# Mutating a minibinder against UPF0102 protein CL663_02400

The target is UPF0102 protein CL663_02400, from the Bacteroidota/Chlorobiota group.

Target sequence: MTEHIETGNKGEEIALKHLRAKGYKILATNWSFGKDEIDIICQHENTLVIAEVKTRTSTYFGDPEIFVTKKKQGFLIRAANSYILKYDLDIECRFDILSIVIVSGKSRIKHIEDAFYPTL

Starting binder: SVNEELRKILEEAEKVPPDSPEAIELMKKFAKIAKENLEKFSPELLEKYKKYAKKLVELKLSGIYGPFLVIMQYRRREARKRQ

The two are predicted to dock like this:
Amino acid sequence: MTEHIETGNKGEEIALKHLRAKGYKILATNWSFGKDEIDIICQHENTLVIAEVKTRTSTYFGDPEIFVTKKKQGFLIRAANSYILKYDLDIECRFDILSIVIVSGKSRIKHIEDAFYPTL
Amino acid sequence: SVNEELRKILEEAEKVPPDSPEAIELMKKFAKIAKENLEKFSPELLEKYKKYAKKLVELKLSGIYGPFLVIMQYRRREARKRQ
Repeated sequence: MTEHIETGNKGEEIALKHLRAKGYKILATNWSFGKDEIDIICQHENTLVIAEVKTRTSTYFGDPEIFVTKKKQGFLIRAANSYILKYDLDIECRFDILSIVIVSGKSRIKHIEDAFYPTL
Repeated sequence: SVNEELRKILEEAEKVPPDSPEAIELMKKFAKIAKENLEKFSPELLEKYKKYAKKLVELKLSGIYGPFLVIMQYRRREARKRQ
């Protein structure tokens, strides 16, 4: 079904389908600017949503993929800040995680809204 | 005041190249003070910082930290509490 690269692409496709089904407007995928990278940038109502996609092909190690390290949080906050300033947006920002498990051609998704708050 | 201290740091940062060691250290100091004083930003200070932060982004310079987003989020949440 999937190679490592194709598994990651599958995960992003599933995430995008989920977000569109829930009424999110996709603004960018795999956004890259300087050192900043964001998997999915979308908007839901009046909120900019920065979505990190985590894809696995096994549940052997359980479900704790819903946590983002403080270091990764810092990178995502910086990246969101760059996007907002680059496009001169005046919008509230939210950070989400989309955790996707693909096993034997079947998938499930867990969408964690407000996974962390931008502090510091 | 904290507002005046932050304003002076931005003014000093504006006098040097934004990728210089001097600017980097000034912005590290700015970020540290701002982190502990999010509620004290005047609208004038915020606009001054936004202008400088946009310059950094246009030059693709890695910011030490992104306090503009954090400051704006805090201010929006405080404004909603008054409704």

Every structure and change in binding described here is computed rather than measured.

## V57→S, K60→R, V70→I

Q: What do V57→S, K60→R and V70→I do to the starting binder?

A: Predicted affinity holds about level, so the start remains the running best. The pose shifts, and binder position 70 trades target T119 and L120 for a largely hydrophobic patch including I77, I84 and F95. Binder S57 loses valine's packing, which may cancel that gain, while R60 keeps contact with target F33.

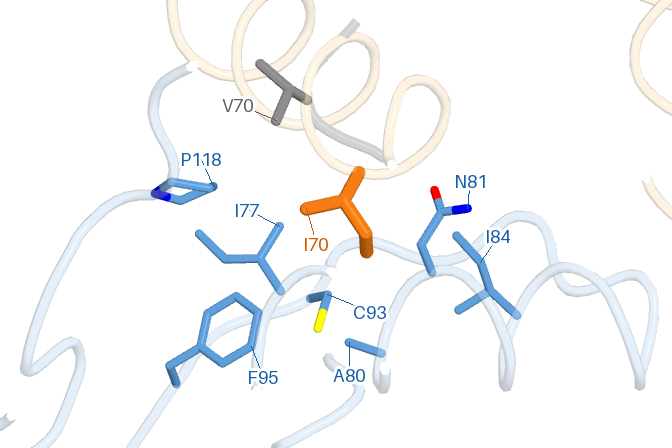
Binder V70→I, old side chain gray and new orange, with target residues including I77, I84 and F95 in blue. These views use one predicted model apiece and draw its polar contacts as dashes; only those that persist from model to model count as bonds in the text.

## K50→M, L69→F, R76→A

Q: How does the binder fare with K50→M, L69→F and R76→A?

A: Predicted affinity decreases sharply. Binder positions 50 and 76 lose their salt bridges to target D88 and D90, and F69 meets target I84 instead of C93 and F95. Removing positive charges opposite an acidic loop plausibly contributes.

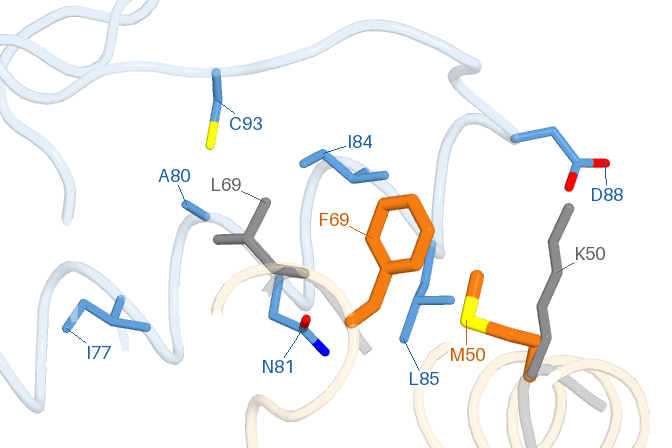
Binder L69→F and K50→M with target N81, I84, L85 and D88.

## K60→W, G66→W, M72→T

Q: What follows from K60→W, G66→W and M72→T?

A: A large decrease in predicted affinity follows. Binder W60 lies against target F33 and G34, and W66 reaches target L120, while T72 has no stable partner. Binder K54 and V70 lose their packing on target L85 and P118, so the added bulk may disturb the fit.

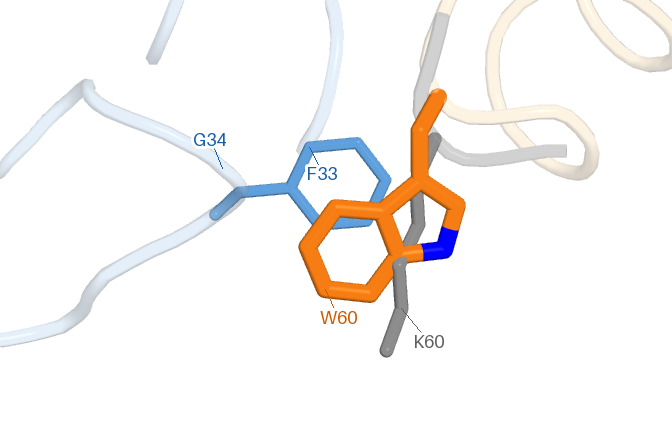
Binder K60→W with target F33 and G34.

## L38→M, K60→R, Y65→F, L69→A

Q: Where do L38→M, K60→R, Y65→F and L69→A lead?

A: Predicted affinity hardly moves, and the running best stands. In a shifted pose, binder A69 keeps its backbone hydrogen bond to target N81 but loses C93 and F95, while R60 stays on target F33. New packing by binder M38 on target L120 and binder F65 on target L85 may compensate.

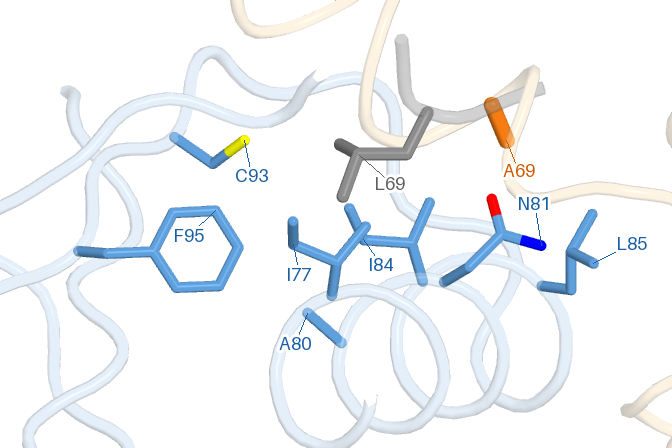
Binder L69→A with target N81, L85, C93 and F95.

## V70→Y, Q73→M, R76→Y

Q: What happens with V70→Y, Q73→M and R76→Y?

A: Together they greatly decrease predicted affinity. Both tyrosines form hydrogen bonds, but binder Y76 cannot keep arginine's salt bridge to target D90. Binder M73 leaves target E92 and C93 for Y117 and P118. The lost charge may matter, though no mutation is isolated here.

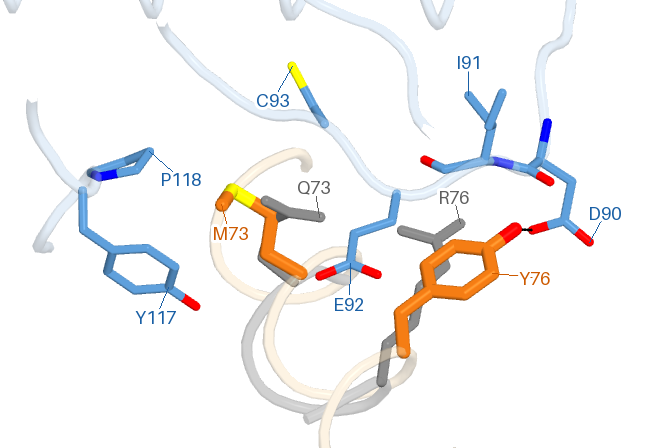
Binder R76→Y and Q73→M with target D90, E92, C93 and Y117.

## L38→E, K60→I, F68→D, L69→I

Q: How do L38→E, K60→I, F68→D and L69→I affect the binder?

A: Predicted affinity decreases steeply, and no reliable pose emerges. Binder F68 and L69 previously covered target L85, C93 and F95, and binder L38 grazed target L120. Placing acids against such nonpolar surfaces is probably costly.

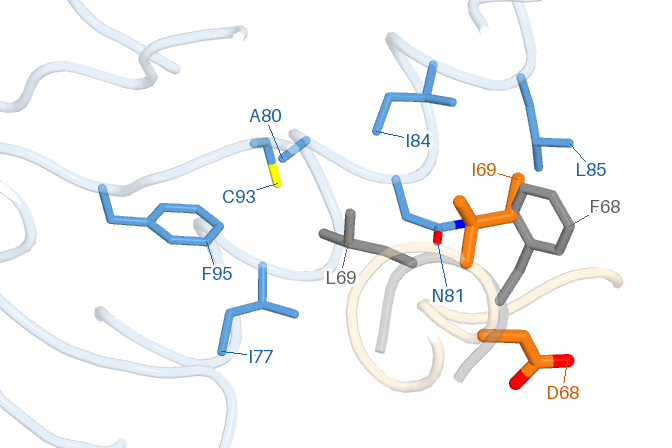
Binder L69→I and F68→D with target N81, L85, C93 and F95.

## K35→V, A53→Y, K54→Y

Q: What comes of K35→V, A53→Y and K54→Y?

A: The variant shows a large decrease in predicted affinity, and its placement is uncertain. Tyrosine cannot reproduce binder K54's salt bridge to target D88, and a ring at position 53 might crowd target L85. Binder K35, which touched target L120, is also gone.

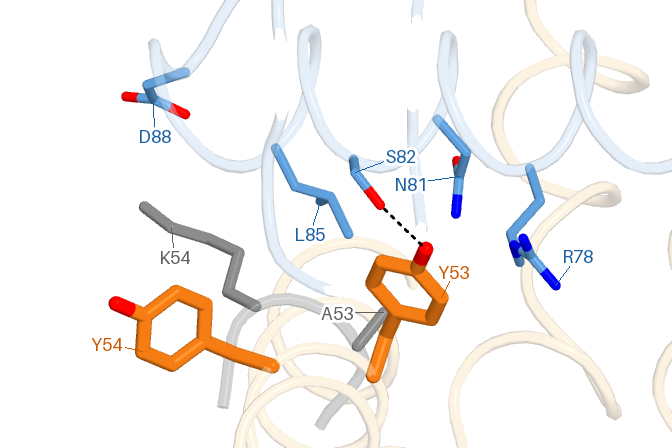
Binder A53→Y and K54→Y with target S82, L85 and D88.

## Q73→M

Q: What does Q73→M do alone?

A: Predicted affinity increases, making this the running best. The pose shifts as binder position 73 gives up a hydrogen bond to the target C93 backbone and settles against I84 and I91, which plausibly suit a flexible nonpolar chain. The earlier decrease involving this mutation therefore seems to depend on the accompanying tyrosines.

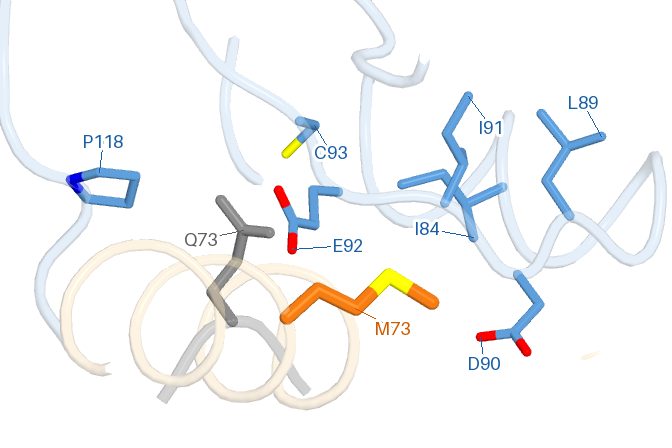
Binder Q73→M with target I84, I91, E92 and C93.

## V16→Y, L38→I, K50→R, M72→R

Q: With M73 kept, what do V16→Y, L38→I, K50→R and M72→R bring?

A: They increase predicted affinity, and all four join the running best. In a shifted pose, binder R50 pairs with target D88. Binder R72, replacing an unengaged methionine, forms a salt bridge with target D90 and a hydrogen bond to the L89 backbone. Binder I38 rests on target L120, while Y16 makes no lasting contact. Matching the loop's negative charge is a likely contribution.

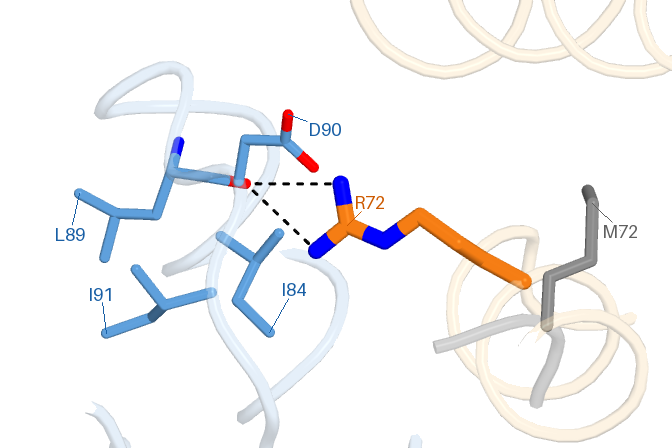
Binder M72→R with target I84, L89, D90 and I91.

## A53→M, V57→S, K60→I, R72→K

Q: How does this design respond to A53→M, V57→S, K60→I and R72→K?

A: Its predicted affinity decreases greatly, leaving no trustworthy pose to explain why. The mutations replace binder V57 and K60, both formerly against target F33, and R72, whose hydrogen bonding lysine may not reproduce.

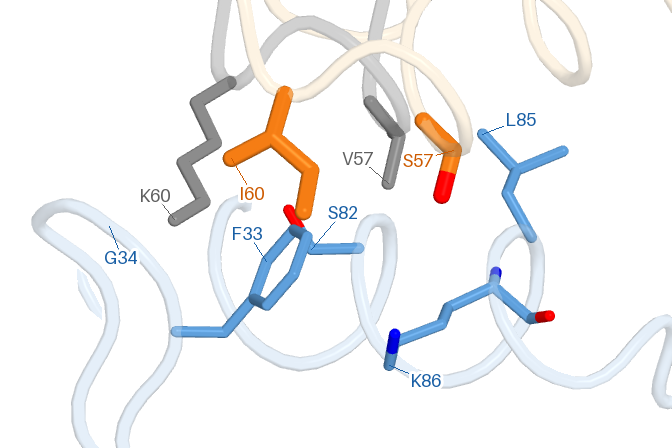
Binder V57→S and K60→I, laid onto the earlier design's pose, with target F33, S82 and L85.

## V57→M, R72→D, M73→W, R76→K

Q: What about V57→M, R72→D, M73→W and R76→K?

A: Here predicted affinity decreases substantially. The pose shifts, binder D72 and K76 both lose hold of target D90, and binder W73 leaves target Y117 and P118. Binder M57 retains most of valine's partners. Aspartate near the acidic loop probably introduces repulsion.

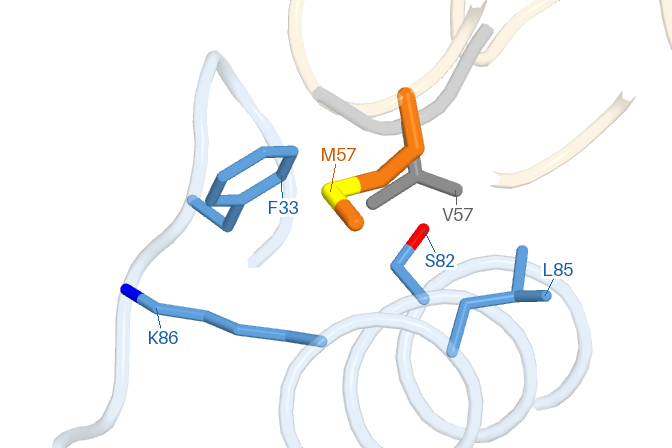
Binder V57→M with target F33, S82, L85 and K86.

## G66→P

Q: Does G66→P change anything?

A: Predicted affinity is essentially unchanged, so glycine stays. Proline restricts a loop's backbone, but at binder position 66 either residue only brushes target L120.

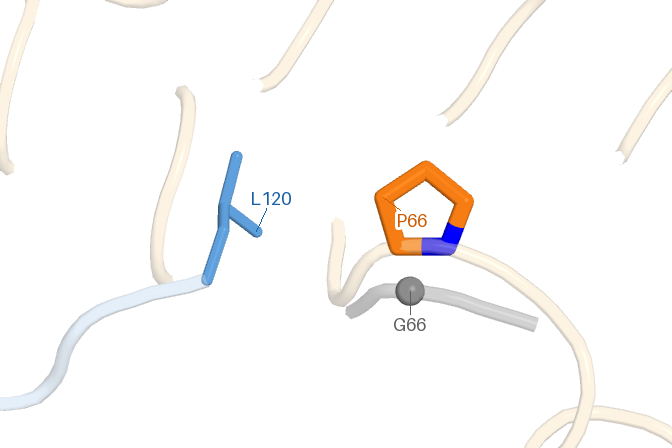
Binder G66→P with target L120.

## K54→R, M73→I, R77→Q

Q: What results from K54→R, M73→I and R77→Q?

A: The result is a steep decrease in predicted affinity. Binder R54 still touches target L85 and D88, but without the salt bridge. Binder I73 and Q77 both let go of target Y117, perhaps because they have less reach.

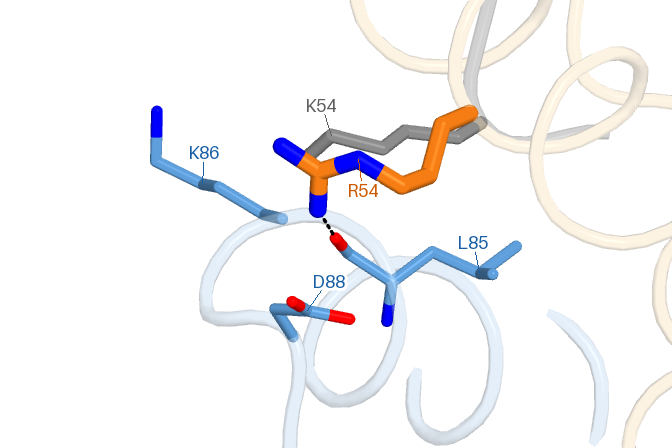
Binder K54→R with target L85, K86 and D88.

## I64→F

Q: How does I64→F compare with the running best?

A: Predicted affinity is about the same, and the mutation is not kept. Neither side chain at this binder loop position steadily engages the target, which probably explains the indifference.

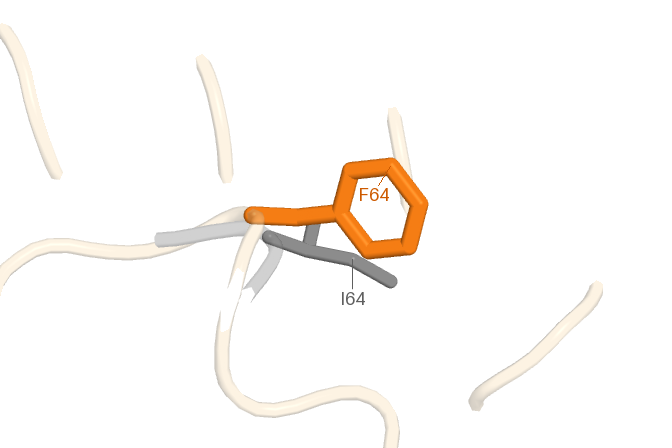
Binder I64→F, with no target residue near enough to draw.

## I71→V, Y74→I, R77→W

Q: What is the effect of I71→V, Y74→I and R77→W?

A: They sharply decrease predicted affinity, and the binder cannot be placed reliably. Binder R77 had rested on target Y117, while binder I71 and Y74 only grazed the target. Those contacts alone do not explain so large a change.

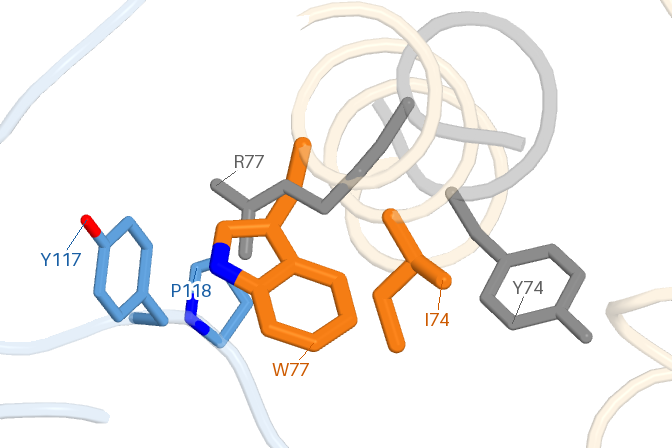
Binder R77→W and Y74→I with target Y117 and P118.

## Y16→A, S62→I, G63→P

Q: How do Y16→A, S62→I and G63→P turn out?

A: Predicted affinity decreases by a wide margin, with no dependable pose. Isoleucine lacks the hydroxyl of binder S62, which was hydrogen-bonded to target S82, and its bulk might strain the loop, but the cause is unresolved.

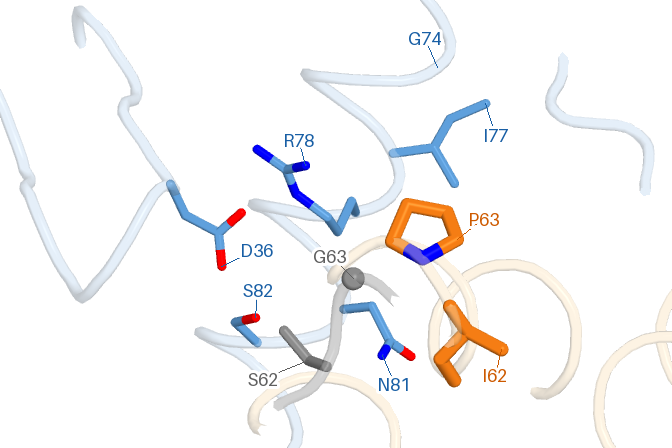
Binder S62→I and G63→P, laid onto the earlier design's pose, with target R78, N81 and S82.

## K60→G, G63→P, G66→P

Q: What do K60→G, G63→P and G66→P do together?

A: Predicted affinity increases, and all three are kept. Binder P66 now sits against target L120, binder P63 skims target F33, R78, N81 and S82, and binder G60 largely releases target F33. Since G66→P alone was neutral, the combination may favor a better-fitting loop shape. Binder S62 loses its hydrogen bond to target S82, so that bond appears dispensable.

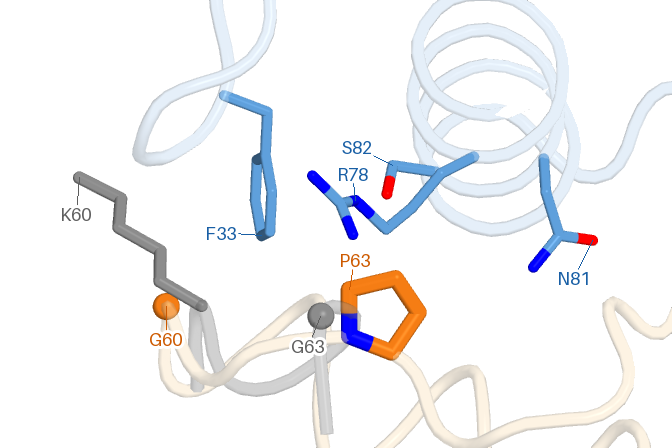
Binder G63→P and K60→G, with the old binder laid onto the new pose, beside target F33, R78, N81 and S82.

## The resulting design

The best design overall carries V16→Y, L38→I, K50→R, K60→G, G63→P, G66→P, M72→R and Q73→M, and its predicted affinity is far above the start's.

Final sequence: SVNEELRKILEEAEKYPPDSPEAIELMKKFAKIAKENIEKFSPELLEKYRKYAKKLVELGLSPIYPPFLVIRMYRRREARKRQ

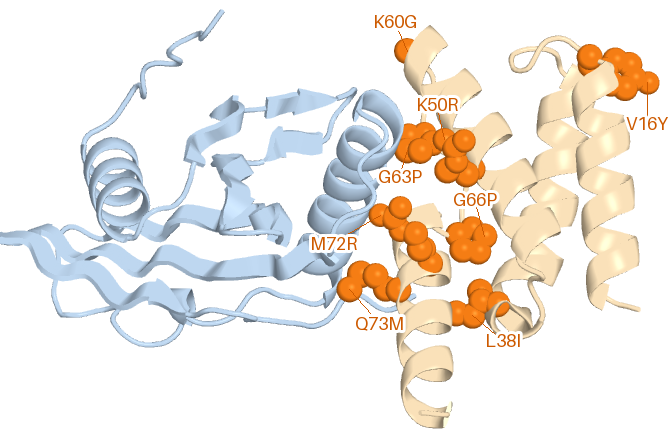
The whole final complex, target pale blue and binder pale orange, with side chains that differ from the start as orange spheres.

The predictions favor long, positive side chains facing the target's acidic stretch: binder R50 and K54 at target D88, binder R72 and R76 at target D90, and R76 also at target E92.

They also favor nonpolar packing alongside. Binder V57, F68 and L69 cover the target surface around I84 and L85, with backbone hydrogen bonds from positions 68 and 69 to target N81. Binder I38, P66 and V70 gather around target L120, and the long chains of binder M73 and R77 reach target Y117. Methionine at 73 is the only gain shown in isolation, while the binder loop's G60, P63 and P66 are favored as a set.

The predictions disfavor sets of mutations that remove or reverse the positive charges, put acids against nonpolar patches, or place tryptophans in the binder loop. New contacts alone do not ensure higher predicted affinity.